The target was the cell wall synthesis protein Wag31 from Micrococcales: MLARDVTEKRFTPTRFREGYAMDDVDAFLERIHATLTAYEQGTAVDVLADVDVVNARFQPTKFREGYSQDEVDDFLDEVVAELRRRESAGGR

The starting nanobody, numbered sequentially along its chain, was: QVQLQESGGGLVQPGGSLRLSCAASGDTFSIYSVGWYRQSPGKQRELVATIFDGGETAHVYSVKGRFTISRENAKNAWYLQMNSLKPEDTGVYYCHASIYRLKESWGQGTQVTVSS

The two are predicted to dock like this:
């Protein structure tokens, strides 16, 4: 997984069930993007570890469009796996 | 669309300081984060620092403690304060804005040269 994959990721909007607030998810994607960008250039920033992604919470949507919760959760599982790989590779 | 204009580059001696500025115009309410990148000759462009919506900052390890990213919301402006400059900090510095859904805009760059 690369920072570009975060940039290109699209989530299905919800219409008939609870979703995640788009602003909350989009703000978190910025942090994922910065974290992966640093790893790709052979360094790091103090933004996100894998546990921060596991513990991420987003406001639910009730009466407005949000992102599909399943799609966001599945994508974040991929991010967790990638961060664990990067963290293990840099571990000493 | 968002347009970015950098300024503040120049020639400075090792140990010196510079302050880079990035002014944004256009649809600036869509900006989610601003970062500074640099490109040294013969190398790829690299992230230096970023500031997120809400004011949280991050700096790569090579500049942490020497560089500080900041913003001035009233002016739609962002800054990179660069202290204790080293020859390896030489390069073209670009302002980068991340916009809704991770679209981006880049400035044209400003040259920073650290040399005796």
């Amino acid at each position: 997984m690369l920072a570009r994959d975060v940039t290109e990721k699209r989530f299905t909007p919800t219409r008939f069930r609870e979703g995640y607030a788009m602003d909350d998810v989009d703000a978190f994607l910025e942090r994922i993007h910065a974290t992966l960008t640093a790893y790709e250039q052979g360094t790091a920033v103090d933004v996100l570890a894998d546990v921060d992604v596991v513990n991420a919470r987003f406001q639910p949507t009730k009466f407005r469009e949000g992102y599909s919760q399943d799609e966001v959760d599945d994508f974040l599982d991929e991010v967790v796996a990638e961060l664990r790989r990067r963290e293990s590779a840099g571990g000493r | 669309q968002v347009q970015l204009q950098e300024s503040g580059g120049g020639l400075v001696q090792p140990g010196g300081s510079l302050r880079l500025s990035c002014a944004a115009s256009g649809d600036t309410f869509s900006i989610y984060s601003v970062g500074w990148y640099r490109q040294s000759p013969g190398k790829q462009r690299e992230l230096v620092a970023t500031i997120f919506d809400g004011g949280e900052t991050a700096h790569v390890y090579s500049v942490k403690g020497r560089f500080t990213i900041s913003r001035e919301n009233a002016k739609n402006a962002w800054y990179l304060q660069m202290n204790s400059l080293k020859p390896e900090d030489t390069g073209v510095y670009y302002c980068h804005a991340s916009i809704y859904r991770l679209k981006e805009s880049w400035g044209q760059g400003t040259q920073v040269t650290v040399s005796s």

All structures and binding changes described here were computed, and none was measured in the lab.

The first mutant combined F29→S and Y32→L in the binder's CDR1, and predicted affinity rose. Position 29 made no lasting contact before or after. L32 stayed against target E30 but gave up the tyrosine's hydrogen bond to target D23 and its contact with D26, which binder R101 now met. The hydrogen bond was apparently dispensable, though the contacts did not explain the gain. This became the working design.

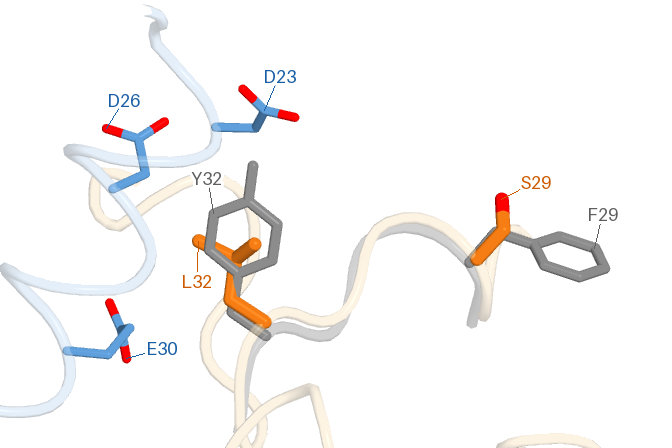
Y32→L and F29→S are shown with target D23, D26 and E30, with old side chains gray, new ones orange and target residues blue. These views use one predicted model apiece and draw its polar contacts as dashes; a bond that most other predictions lack is treated as absent in the text.

With F52→H in CDR2 and L102→E in CDR3, computed binding went down sharply. Binder F52 had covered target E30, R31, A34 and V47, while L102 had rested against target R10. The mutant could not be placed reliably, perhaps because the smaller, more polar histidine suited that partly nonpolar patch poorly.

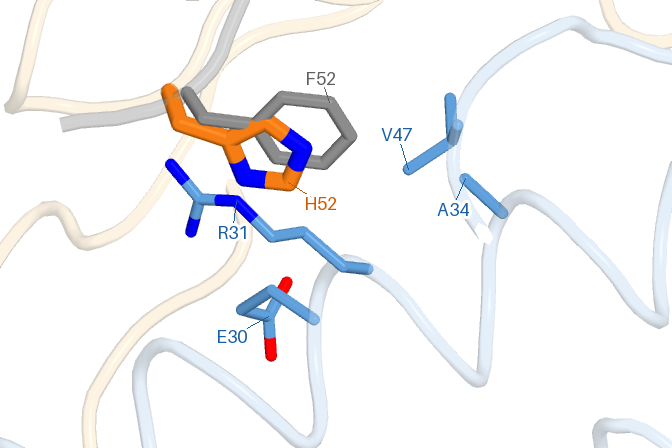
F52→H is overlaid on the earlier pose beside target E30, R31, A34 and V47.

Pairing L32→H with A58→E made a far poorer predicted binder. Binder L32 had lain against target E30, and A58, in CDR2, against target V45. No dependable complex emerged. Burying a carboxylate beside valine could be costly, but the histidine may have contributed too.

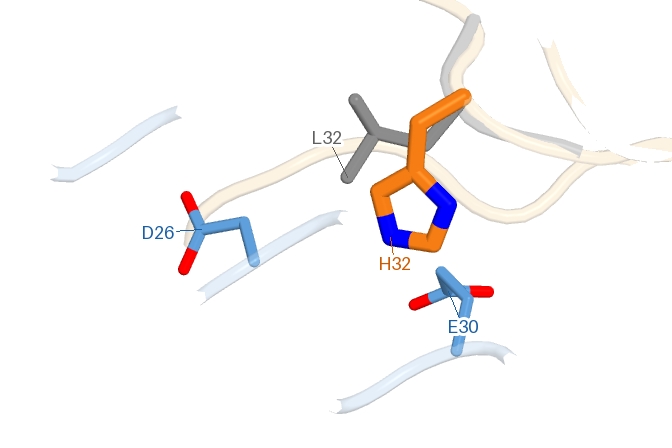
L32→H appears on the earlier pose with target D26 and E30.

The swaps S33→T and F52→R were predicted to impair binding severely. Binder S33, in CDR1, had hydrogen-bonded to target E30, and the mutant's position was now uncertain. Replacing the phenyl ring with a positive charge near target R31 was a plausible cause, as was crowding by threonine's extra methyl group.

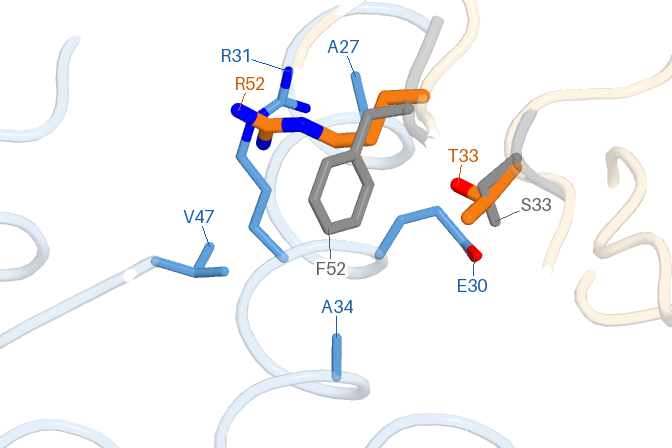
F52→R and S33→T are laid onto the earlier pose with target A27, E30, R31, A34 and V47.

The modelled interaction got much weaker with F52→E and E56→S, both in CDR2. These swaps removed the ring lying on the target helix and the acid that formed a salt bridge with target R31. No trustworthy arrangement was found, suggesting that an acid at binder position 52 could not make up for them.

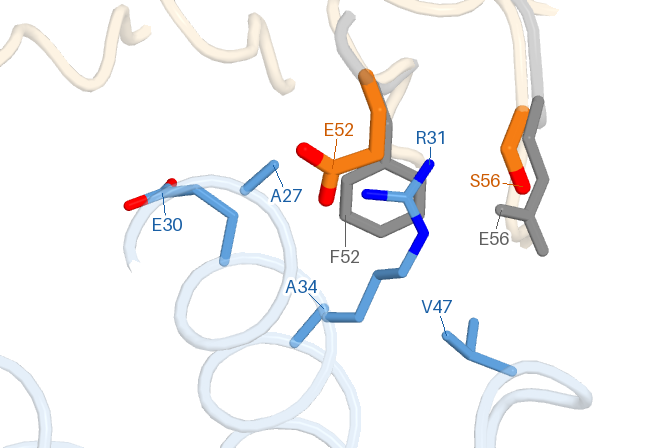
F52→E and E56→S are superimposed on the earlier pose near target A27, E30, R31, A34 and V47.

In CDR3, R101→Y with L102→G left predicted affinity about level. Binder R101 had hydrogen-bonded to the backbone of target K9 and leaned on D26 and L29, but sat near the like charge of target R10. Y101 only grazed that arginine, and G102 brushed target T7 and R10. Relief of repulsion may have offset the lost contacts. The working design stayed as it was.

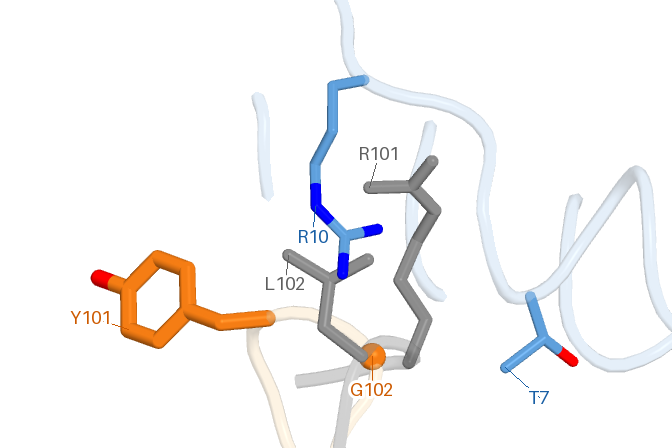
R101→Y and L102→G are shown with target T7 and R10, with the old binder laid onto the new pose.

Predicted affinity fell steeply for E56→K with L102→I. Binder K56 still touched target R31, but like charges now stood in place of the salt bridge. I102 only skimmed target T7 and R10, and binder Y61 lost its contacts with target A44 and D46. The charge reversal seemed the likelier cause.

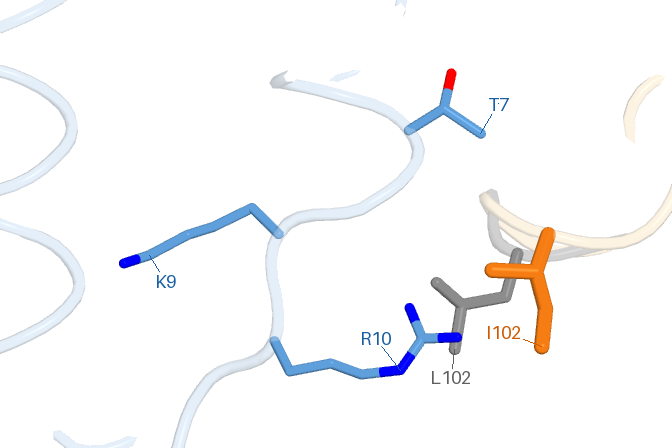
L102→I is shown beside target T7, K9 and R10.

Combining Y100→N and L102→G in CDR3 gave a better predicted binder. Neither residue at position 100 held a steady contact. Glycine traded leucine's packing against target R10 for a light touch on T7, and binder R101 let go of target K9, D26 and L29. These losses did not account for the gain, which may have come from a change in loop shape. Both swaps entered the working design.

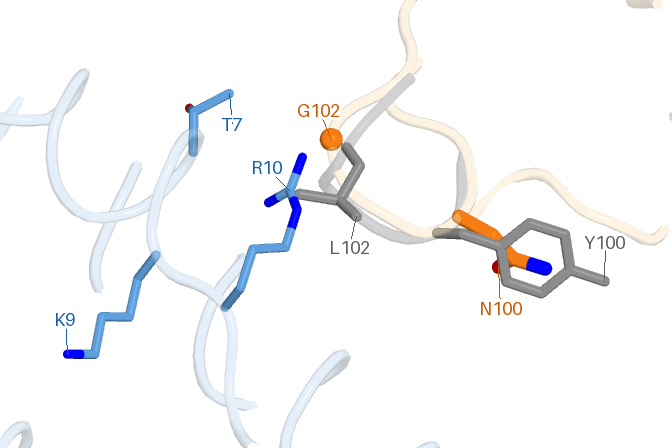
L102→G and Y100→N appear with target T7, K9 and R10.

Computed binding dropped a long way with E56→W and H59→M in CDR2. Binder H59 had only brushed target A44 and V45, whereas E56 had paired with target R31. The mutant had no reliable placement, so losing that charge pair to a bulky, neutral ring was only a probable explanation.

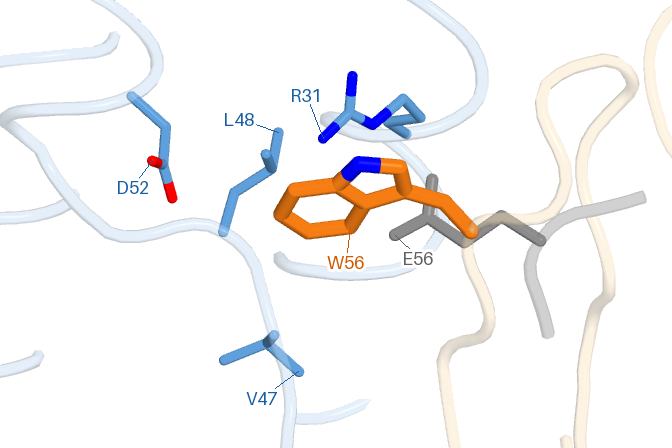
E56→W is shown among target R31, V47, L48 and D52.

The mutant carrying S33→A and F52→I was a much poorer predicted binder. Alanine lacked the hydroxyl that had bonded to target E30, and branched isoleucine lacked the flat face that had covered the target helix. Either loss could explain why no convincing complex was modelled.

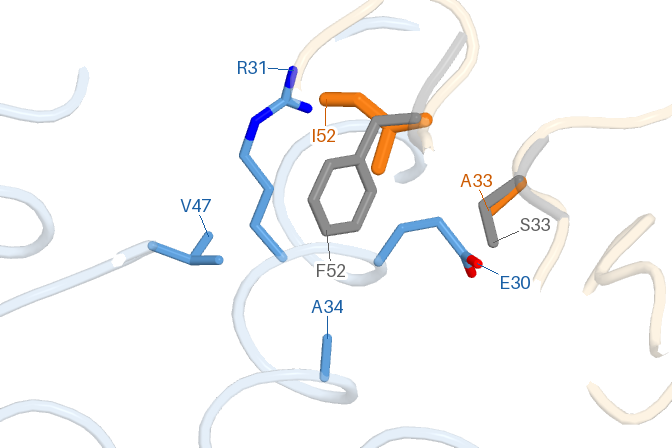
F52→I and S33→A are overlaid on the earlier pose with target E30, R31, A34 and V47.

E56→D together with A58→T made the modelled interaction far weaker. Binder D56 kept the salt bridge to target R31, but T58 left target V45 and only grazed D46. Binder F52 lost target V47, while Y61 gained a backbone hydrogen bond with target T43 and contact with V45. Keeping the charge was not enough, perhaps because the shorter acid or the polar, branched threonine shifted the fit.

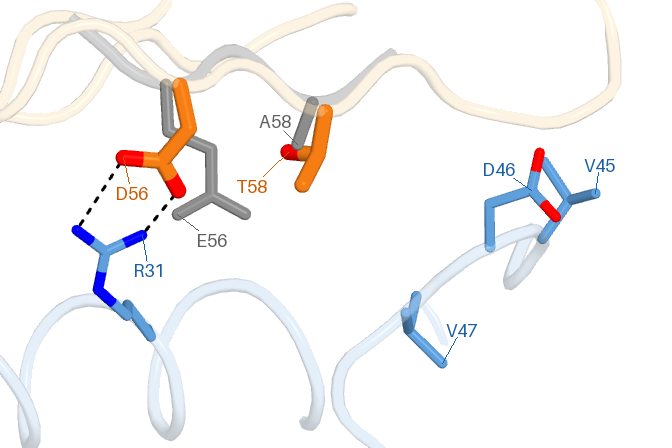
E56→D and A58→T are shown with target R31, V45, D46 and V47.

For E56→H with G102→A, predicted affinity fell heavily. Binder G102 had made only glancing contact with target T7, and histidine could not replace the negative charge facing target R31. The binding geometry was unresolved, but the result fitted the earlier losses of that acid.

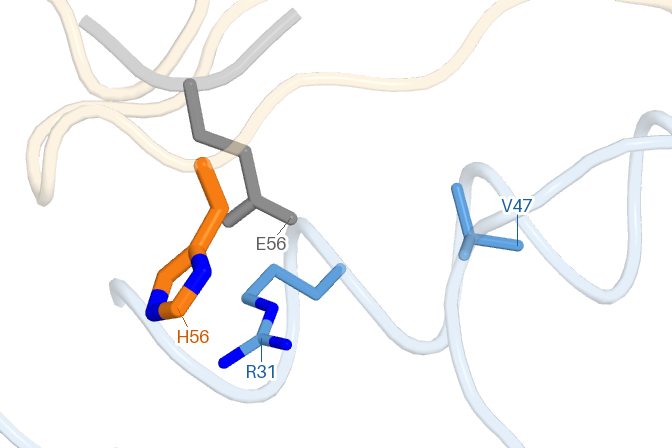
E56→H appears beside target R31 and V47.

F52→L and the CDR3 swap S98→T were predicted to impair binding greatly. Binder S98, like S33, had hydrogen-bonded to target E30, which F52 also touched. Although leucine was still hydrophobic and threonine still had a hydroxyl, the mutant found no clear footing, suggesting that shape mattered around this glutamate.

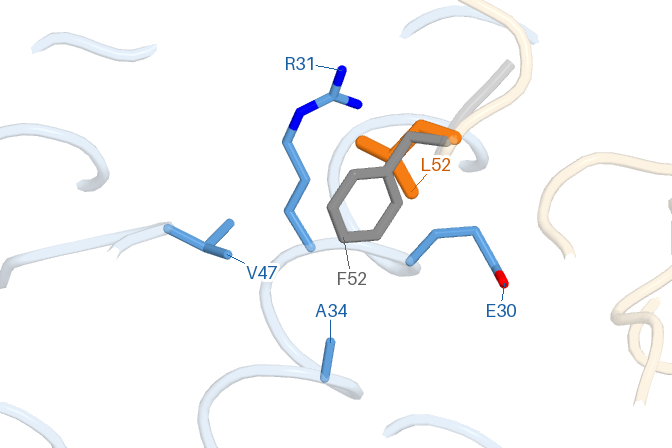
F52→L is set on the earlier pose with target E30, R31, A34 and V47.

Computed binding went up with A58→L and N100→G. Where alanine had met target V45, binder L58 reached target A34 and V47, taking over the latter from F52. G100 lightly touched target E30, where asparagine had made no steady contact. Binder L32 also gained contact with target D26, E56 settled against target R31, and Y61 formed a backbone hydrogen bond with target T43. Leucine plausibly filled a nonpolar hollow, though glycine may have helped, and both joined the working design.

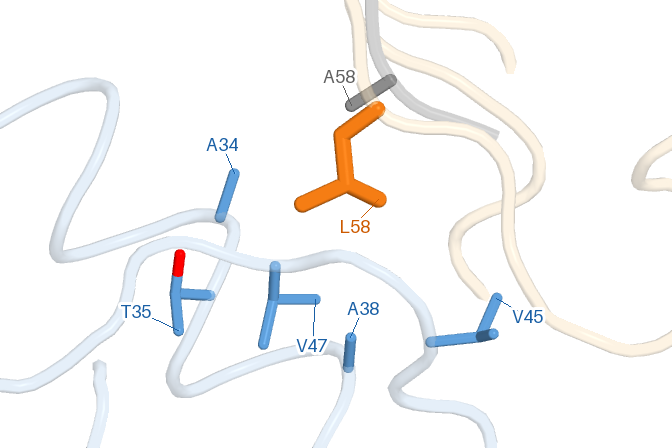
A58→L is shown among target A34, T35, A38, V45 and V47.

The modelled interaction got weaker with L58→W and R101→L. Binder W58 kept target A34 and V47 and added R31, D46 and L48, while binder H59 gained a backbone hydrogen bond to target D46. However, E56 lost its packing against target R31, as did K64 against target V45. L101 retained a backbone hydrogen bond to target R10, but not the salt bridge to D26 or the hydrogen bond to Y67 that arginine made in the working design. Those losses, or crowding by tryptophan, may have outweighed the wider contact.

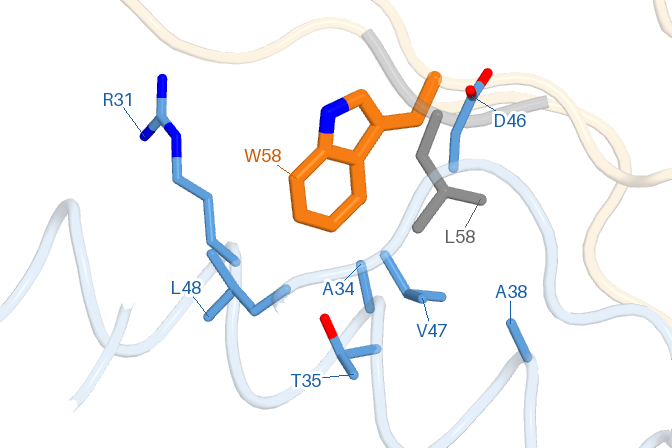
L58→W appears with target R31, A34, T35, A38, D46, V47 and L48.

L32→V with L58→Y gave a far poorer predicted binder. Binder L32 had rested on target D26 and E30, and L58 on target A34 and V47. Valine may have been too short or tyrosine too bulky and polar, but there was no dependable structure to decide between them.

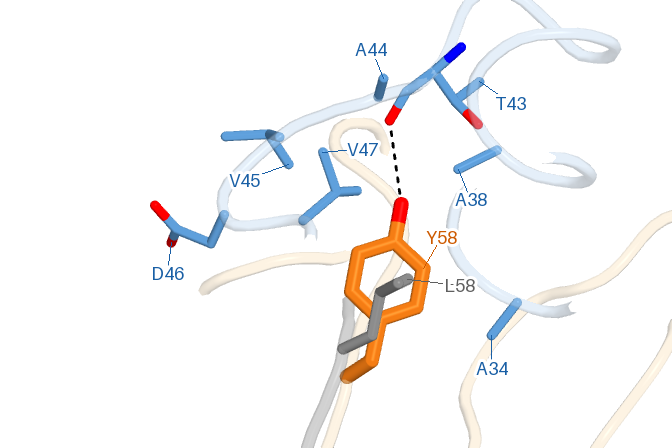
L58→Y is shown with target A34, A38 and the stretch from T43 to V47.

The best design overall carried F29→S, Y32→L, A58→L, Y100→G and L102→G. It was a far better predicted binder than the start, with a confidently modelled interface.

Its sequence was: QVQLQESGGGLVQPGGSLRLSCAASGDTSSILSVGWYRQSPGKQRELVATIFDGGETLHVYSVKGRFTISRENAKNAWYLQMNSLKPEDTGVYYCHASIGRGKESWGQGTQVTVSS

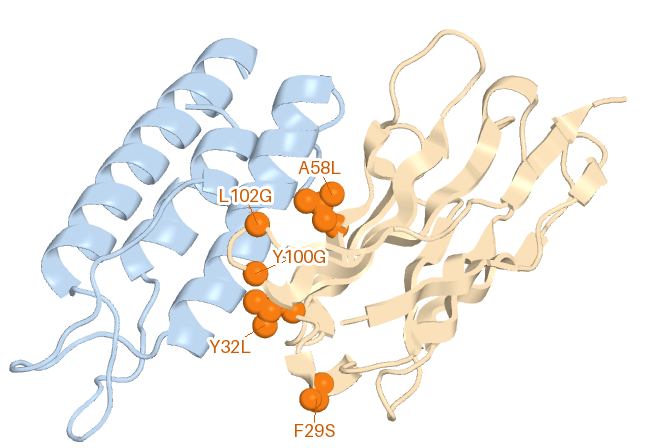
The whole final complex is shown with the target pale blue, the binder pale orange and the side chains that differ from the start as orange spheres.

Because every mutant carried paired swaps, the preferences at single positions remain inferences. At the target helix, the predictions favored binder F52 lying across E30, R31 and A34, the small hydroxyl side chains of binder S33 and S98 bonding to target E30, and a glutamate at 56 pairing with target R31. Around that core they favored leucine at 58 against target A34 and V47, and leucine at 32 against target D26 and E30. Glycines at 100 and 102 were compatible with binder R101 reaching target R10, D26 and Y67, although that arginine had been replaceable in an earlier version of the loop.

The framework also carried part of the interface, through residues that were never varied. Binder L47 met target T37 and Q41, V60 and Y61 lay along the target loop at T43, and K64 formed a salt bridge with target D46.

The predictions argued against replacing binder S33, F52, E56 or S98, even with similar residues, and against putting a positive charge opposite target R31. At position 58 they favored a medium-sized aliphatic side chain over charged, polar or large aromatic ones.